Interviewer: The target is the nucleoid-associated protein HMPREF0863_00316 from Bacillota: MNMQSLLKQAQKMQKELAKAEELLNKQTYDSTMGGGVVKVTVKGSMEIETICIDEALLEKDGKEDLEEMLKSAINDALSKAVKDKEQKMNALTGGVKMPGGF

The starting antibody Fv, numbered sequentially along each chain, is: VH: QVQLVQSGAEVKKPGSSVKVSCKASGGTSSRLVIGWVRQAPGQGLEWVGSVNLNRGTANYARKFQGRVTITADKSSNIAYMELTSLRFEDTAVYYCARRYYYKTPYGHPGFTFAFAVWGQGTTVTVSS VL: QSALTQPPSASGSPGQSVTISCTGTYNDIGRYADVSWYQQHAGKVPKLMIFEDSKRPSGVPDRFSGSKSGNTASLTVSGLQAEDEADYYCSSFDLTKREFVFGGGTKLTVL

Backbone model:
């Protein structure tokens, strides 16, 4: 295998990895708390997409439950995104470390 | 591991009051919600109210509103339930129970309304 | 009268399956996955068996399962054993009233 062939293979892999990361950043991950009373959806870019809260938690005596549920749902959804992105990128590379990247 | 230990049995006359304690020990959760649930002889379970030990915020079943006060001593992790104007039908075992705290598969606290850890119960008998 | 309706009794033979029902309304049973089930042996404290309709706490055998359809939740105990003889209570949090509600209980007898 000559040096020019290795360079072409590396360039192709970097392009494929960049495309995969772009698609993963758009993928969504959700988590719920209280059996669905709070639902949070985040993107693979680690940006929160939606937060849904039941109106009954918007009373004064629901504040503490709401705060706990939101914190847990957001952190759980973000961890799902990290784990899924890591697994999908590892599957794409077959577990091989790539120069200058991921 | 969280454990709940309750104060001992009480015998009270009608019209008096009772104050039951529930000490939570073990665990490091920043959120400790203690519910109070009673069970009259031969009867089912009935929620009385709940308190957040760290904030002292309490909620009550409407049935007991005006007769029950649930408080917390944050420094000692003790919850208290005081029931006033006692009647014969208040004769029951009074349990404290902690809201169930568990970890999701991703290592974060899950949230549920369920009660998992129960104290041993405090028998309150109202008799003349 | 209990807010949630359970049959007062149920029975089965060792090795069989028994299903205990718990019927409420949209606001306490049907709206969210917040049904829990408690087992209470005579003279003992309640034990959480199922939470969030169908999830088992650590240490609860998988022969205990929960399900829900509409406003009716169900606890199924498969492979009945003598130690399963106890009272079973369903419970839910009514979000609009902000109160915990319990069923009246079902006495399960293993024949």
């Amino acid at each position: 295998m000559n040096m020019q062939s290795l360079l072409k293979q590396a360039q192709k892999m970097q392009k494929e990895l960049a495309k995969a990361e772009e698609l993963l950043n758009k993928q969504t991950y959700d988590s719920t708390m209280g059996g669905g009373v709070v639902k949070v959806t985040v993107k693979g870019s680690m940006e929160i997409e939606t937060i849904c809260i039941d109106e009954a938690l918007l009373e004064k005596d629901g504040k503490e439950d709401l705060e706990e549920m939101l914190k847990s749902a957001i952190n759980d959804a973000l961890s799902k995104a990290v784990k899924d992105k890591e697994q999908k990128m590892n599957a794409l590379t077959g577990g091989v470390k790539m120069p200058g990247g991921f | 591991q969280v454990q709940l230990v309750q104060s001992g049995a009480e015998v009270k006359k009608p019209g008096s009051s009772v104050k039951v304690s529930c000490k939570a020990s073990g665990g490091t959760s920043s959120r400790l919600v203690i519910g109070w649930v009673r069970q009259a002889p031969g009867q089912g379970l009935e929620w009385v109210g709940s308190v957040n030990l760290n904030r002292g915020t309490a909620n009550y079943a409407r049935k007991f509103q005006g007769r029950v006060t649930i408080t917390a001593d944050k420094s000692s992790n003790i919850a208290y339930m005081e029931l006033t104007s006692l009647r014969f039908e208040d004769t029951a075992v009074y349990y404290c129970a902690r809201r169930y705290y568990y970890k999701t598969p991703y290592g974060h606290p899950g949230f549920t309304f369920a009660f998992a850890v129960w104290g041993q119960g405090t028998t309150v008998t109202v008799s003349s | 009268q209990s807010a949630l309706t359970q049959p007062p009794s149920a029975s089965g033979s060792p090795g069989q399956s028994v299903t205990i029902s718990c019927t409420g309304t949209y606001n306490d049973i049907g709206r969210y996955a917040d049904v829990s089930w408690y087992q209470q042996h005579a003279g003992k404290v309640p034990k959480l068996m199922i939470f969030e309709d169908s999830k088992r706490p650590s240490g609860v055998p998988d022969r205990f399962s929960g399900s829900k359809s509409g406003n009716t939740a169900s606890l199924t105990v498969s492979g009945l054993q003598a130690e399963d003889e106890a009272d079973y209570y369903c419970s839910s949090f009514d979000l609009t009233k902000r109160e915990f509600v319990f069923g009246g209980g079902t006495k399960l007898t293993v024949l």

Designer: All structures and binding outcomes here are predicted rather than measured.

Interviewer: What does heavy Pro109Thr/Gly110Gln/Phe111Glu do?

Designer: It is predicted to impair binding. Heavy Phe111 lies against target Met33, Asp65, Glu68 and Met69. Glutamate keeps only the Met69 packing and puts negative charge beside Asp65, which probably contributes.

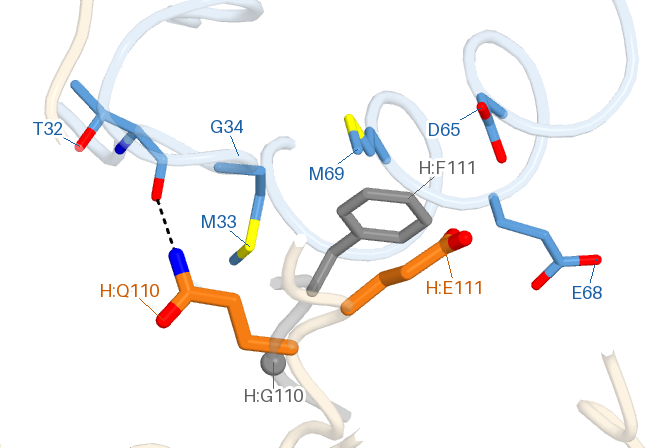
Heavy Phe111Glu/Gly110Gln near target Met33, Asp65 and Met69, with old side chains gray, new ones orange and target residues blue. These views use one predicted model apiece and draw its polar contacts as dashes; the description keeps to bonds found in a majority of the models.

Interviewer: And heavy Thr104Ser/His108Arg/Pro109Tyr?

Designer: Predicted binding is weaker. Serine preserves the hydrogen bond to target Asp76, but arginine loses histidine's bond to the Asn75 backbone, and tyrosine loses proline's backbone bond to Ser72.

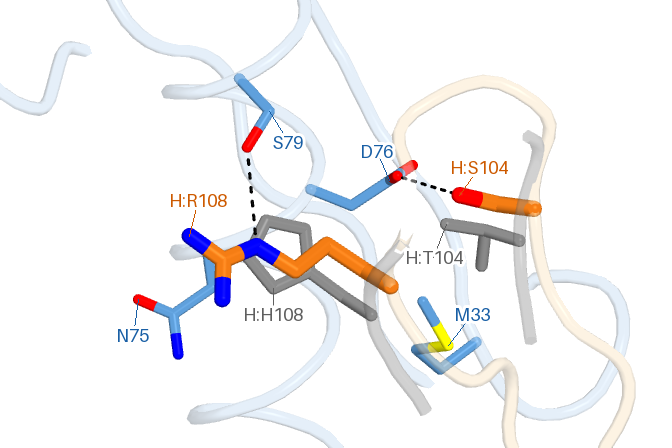
Heavy His108Arg/Thr104Ser near target Asn75, Asp76 and Ser79.

Interviewer: What about heavy Thr104Ile/His108Thr with light Arg31Gly?

Designer: The calculation strongly disfavors it. Isoleucine's side chain cannot hydrogen-bond to target Asp76, threonine drops the bond to target Ser79, and glycine removes a salt bridge to target Asp54. Any of these could contribute.

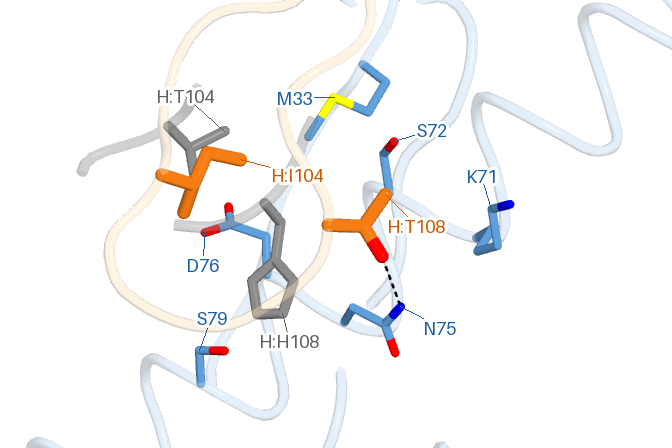
Heavy His108Thr/Thr104Ile near target Ser72, Asn75, Asp76 and Ser79.

Interviewer: How does heavy Tyr101Leu/His108Val with light Arg31Ser fare?

Designer: It is predicted to improve binding and becomes the parent sequence. Valine rests on target Asn75 and Asp76 without histidine's hydrogen bonds, leucine makes no lasting contact, and serine gives up the bridge to target Asp54. Light Asp34 and Glu52 now reach target Gly34, perhaps compensating, though no single edit can be credited.

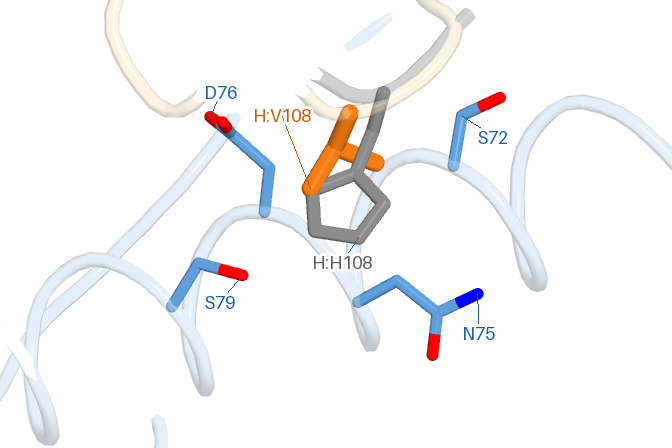
Heavy His108Val near target Ser72, Asn75, Asp76 and Ser79.

Interviewer: What happens with heavy Thr57Lys/Tyr106Asp/Gly110Tyr?

Designer: Predicted binding is much weaker, and the antibody cannot be placed reliably. In the parent, heavy Thr57 hydrogen-bonds to target Glu64, and heavy Tyr106 lies across target Ser79, Lys80 and Lys83. Aspartate may be a poor substitute for that broad ring.

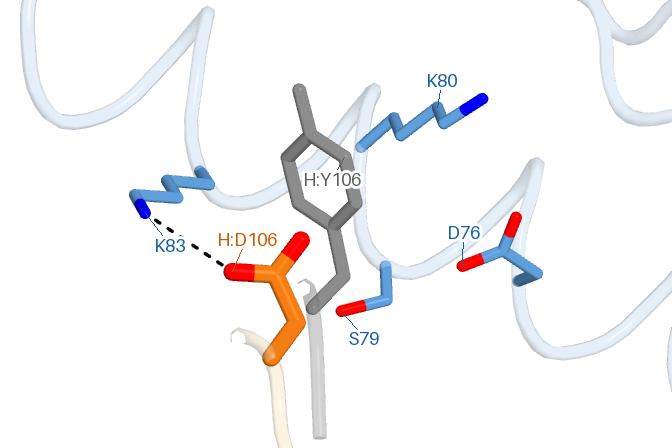
Heavy Tyr106Asp with target Asp76, Ser79, Lys80 and Lys83.

Interviewer: And heavy Gly110Ala with light Asp94Glu?

Designer: The pair is predicted to diminish binding. Alanine settles against target Met33, which glycine only grazes, while light position 94 stays unengaged. However, heavy Phe111 loses its own contact with that methionine, and light Arg98 loses its salt bridge to target Asp61.

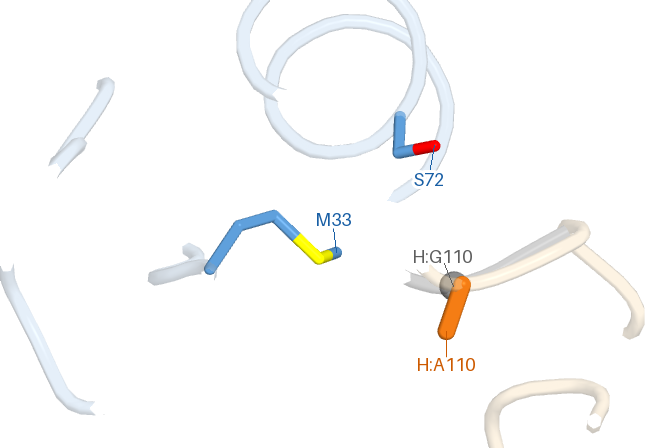
Heavy Gly110Ala near target Met33 and Ser72.

Interviewer: What about heavy Asn52Arg with light Ser31Arg?

Designer: It is predicted to be neutral, so the parent sequence stays. Heavy Arg52 turns a faint contact into salt bridges with target Glu64, Asp65 and Glu68, and light Arg31 regains target Asp54. The loss of light-chain contacts with target Gly34 may offset these gains.

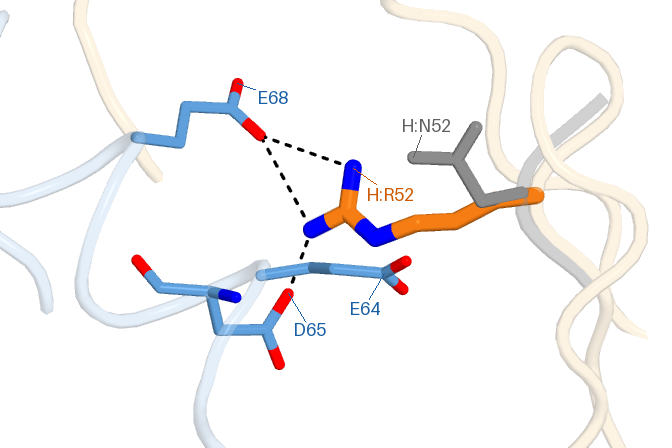
Heavy Asn52Arg near target Glu64, Asp65 and Glu68.

Interviewer: How does heavy Phe113Gln with light Leu95Asn/Arg98Leu come out?

Designer: It is strongly disfavored by the calculation, with no trustworthy pose. In the parent, the phenylalanine touches target Gly34, the leucine touches target Ala56, and the arginine pairs with target Asp61. Removing both nonpolar surface and complementary charge is a plausible cause.

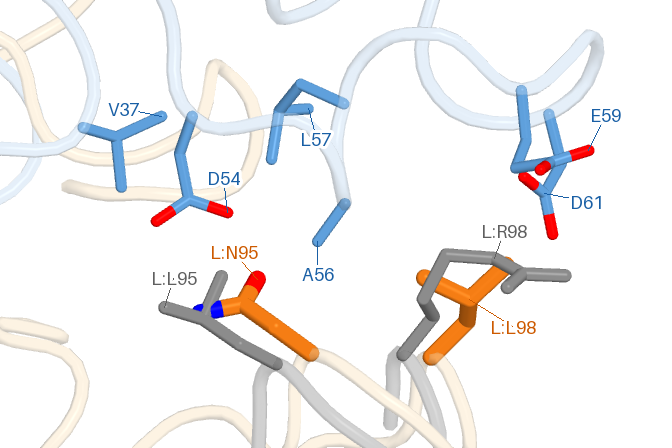
Light Leu95Asn/Arg98Leu overlaid on the parent pose, near target Ala56, Glu59 and Asp61.

Interviewer: And heavy Arg55Asn with light Asp34Ser/Glu52Gln?

Designer: This trial is predicted to be deleterious. Asparagine hydrogen-bonds to target Glu64 but, being uncharged, cannot keep the salt bridge to Glu67. Both light-chain positions also loosen their hold on target Gly34.

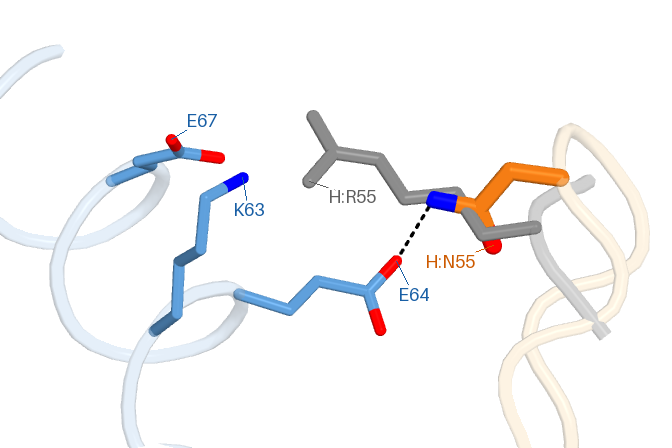
Heavy Arg55Asn near target Lys63, Glu64 and Glu67.

Interviewer: What does heavy Tyr106Gly with light Thr96Ser do?

Designer: It is predicted to impair binding severely. Glycine's backbone hydrogen-bonds to target Asp76 and Lys83, but the ring's packing along that helix disappears. Light position 96 is unengaged either way, so the missing tyrosine is the likelier cause.

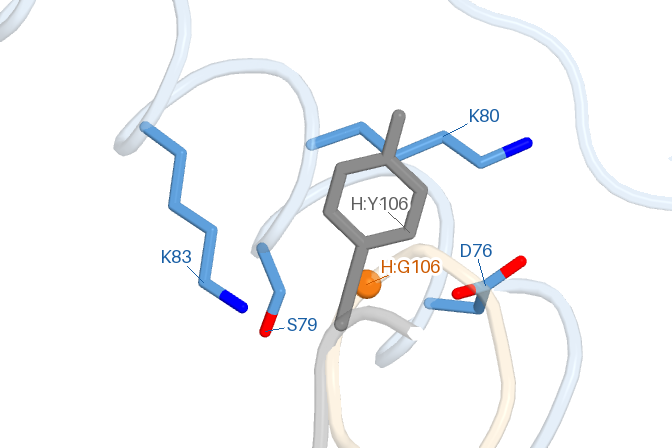
Heavy Tyr106Gly near target Asp76, Ser79, Lys80 and Lys83.

Interviewer: What about heavy Ser30Lys/Val108Arg with light Leu95Ile?

Designer: Predicted binding is weaker. Lysine finds no stable partner, arginine adds target Ser79 to valine's contacts, and isoleucine adds target Val37 and Asp54 to leucine's. These contacts do not explain the result.

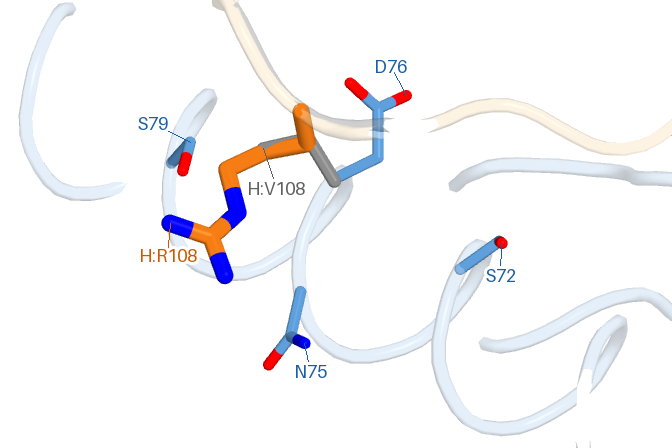
Heavy Val108Arg near target Asn75, Asp76 and Ser79.

Interviewer: And heavy Asn52Arg/Gly110Ala with light Thr96Arg?

Designer: This is predicted to boost binding and becomes the parent sequence. Heavy Arg52 forms salt bridges with target Glu64 and Asp65, heavy Ala110 meets target Met33, and light Arg96 reaches target Ala56 and Glu59, unlike threonine. Light Arg98 also gains a bridge to target Asp65. Positive charge plausibly suits this acidic stretch, but both heavy edits appear in earlier trials without benefit, so context seems to matter.

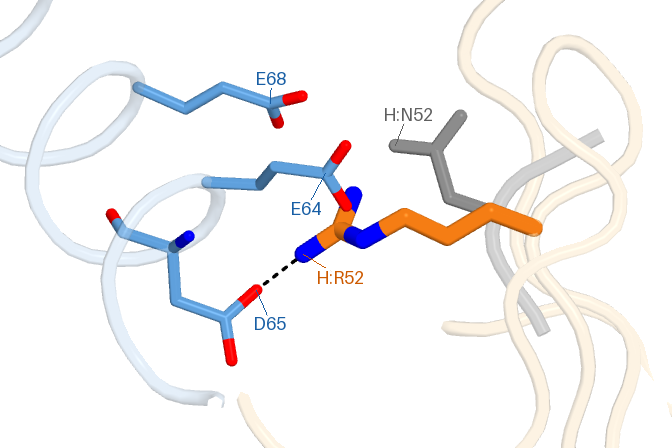
Heavy Asn52Arg beside target Glu64, Asp65 and Glu68.

Interviewer: How does heavy Arg31Gln/Thr104Arg with light Arg98Asn fare?

Designer: Predicted binding is far weaker. Heavy Arg104 trades threonine's hydrogen bond to target Asp76 for a salt bridge, but the pose shifts. Glutamine largely lets go of target Glu68, and asparagine loses the bridge to target Asp65. The new charge pair apparently cannot compensate.

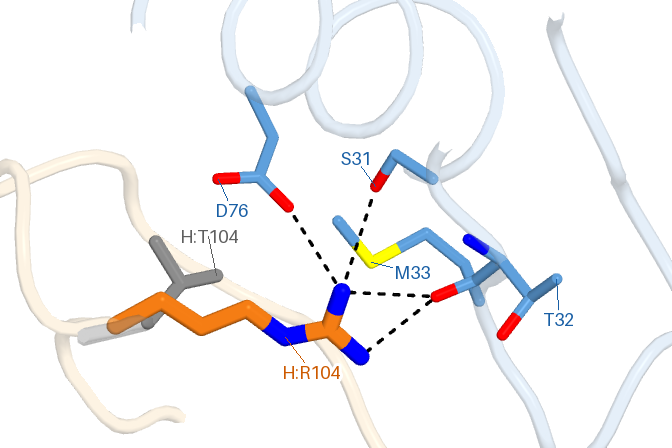
Heavy Thr104Arg near target Ser31, Thr32, Met33 and Asp76.

Interviewer: What happens with light Leu95Met/Arg96His?

Designer: Predicted binding is essentially unchanged, and the parent sequence stays. Methionine covers target Val37 and Ala56 as leucine does, suggesting either nonpolar side chain fits. Histidine only brushes target Ala56 and Glu59, with no evident net cost.

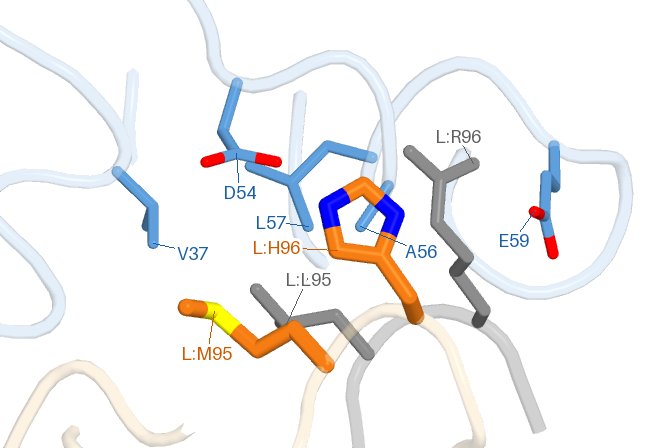
Light Leu95Met/Arg96His near target Val37, Ala56 and Glu59.

Interviewer: And heavy Phe113Tyr with light Arg96Thr?

Designer: The calculation disfavors it. Tyrosine keeps target Met69 and adds Gly34, while threonine abandons target Ala56 and Glu59. Heavy Phe111 also loses target Asp65 and Met69, and light Arg98 loses its salt bridge, so disturbed neighbors may be responsible.

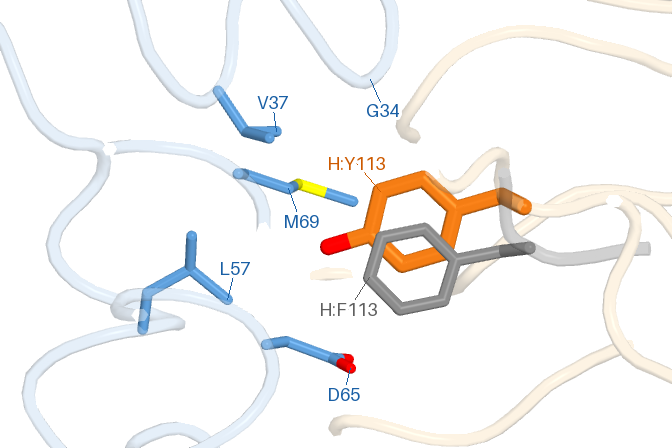
Heavy Phe113Tyr near target Gly34, Asp65 and Met69.

Interviewer: What about heavy Thr112Ser with light Asp34Asn?

Designer: The pair is predicted to be beneficial and is carried forward. Neither new residue steadily touches the target, and aspartate's hydrogen bond to the target Gly35 backbone is lost. The gain may be indirect, since heavy Arg31 now pairs with target Glu67 and heavy Arg52 hydrogen-bonds to the target Asp61 backbone.

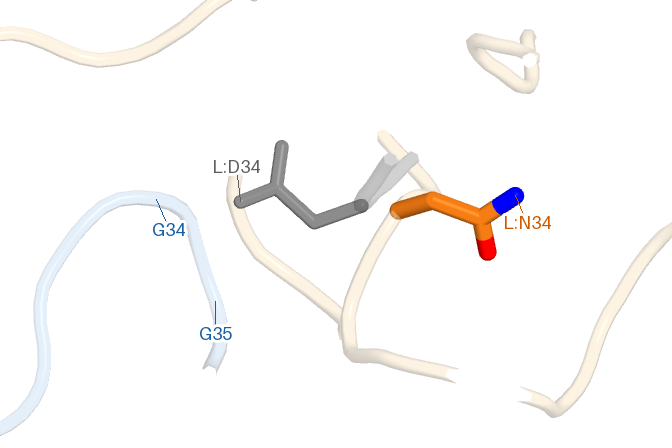
Light Asp34Asn near target Gly34 and Gly35.

Interviewer: Which design is best overall?

Designer: That one, with a confidently modelled interface and much stronger predicted binding than the start. It carries heavy Asn52Arg/Tyr101Leu/His108Val/Gly110Ala/Thr112Ser and light Arg31Ser/Asp34Asn/Thr96Arg.

Its sequence is: VH: QVQLVQSGAEVKKPGSSVKVSCKASGGTSSRLVIGWVRQAPGQGLEWVGSVRLNRGTANYARKFQGRVTITADKSSNIAYMELTSLRFEDTAVYYCARRYLYKTPYGVPAFSFAFAVWGQGTTVTVSS VL: QSALTQPPSASGSPGQSVTISCTGTYNDIGSYANVSWYQQHAGKVPKLMIFEDSKRPSGVPDRFSGSKSGNTASLTVSGLQAEDEADYYCSSFDLRKREFVFGGGTKLTVL

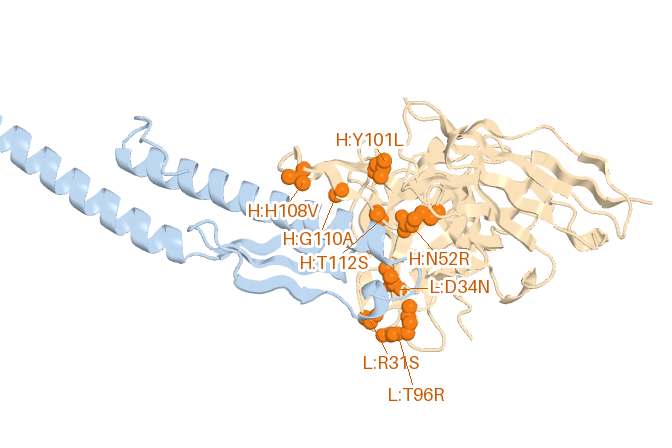
The final complex, with the target pale blue, the binder pale orange and side chains that differ from the start as orange spheres.

Interviewer: What does this target want from a binder?

Designer: The edits come in groups, so individual preferences are inferences. The predictions favor arginines at heavy 31, 52, 55 and 99 and light 96 and 98, facing the target's acidic stretch from Glu59 to Glu68.

Along the target helix, they favor phenylalanines at heavy 111 and 113 against target Met69, heavy Pro109 with its backbone bond to target Ser72, and a compact heavy Val108 and hydrogen-bonding Thr104 at target Asp76. The ring of heavy Tyr106 covers target Ser79, Lys80 and Lys83. Light Tyr32, Ala33 and Glu52 hold the target's glycine loop through packing and backbone hydrogen bonds, while leucine or methionine suits light 95.

The predictions disfavor combinations that strip those heavy-chain rings, put an acid beside target Asp65, remove heavy Arg55 or light Arg98, or place arginine at heavy 104 or 108. Added positive charge seems useful only where it meets acidic residues and leaves the surrounding interface largely intact.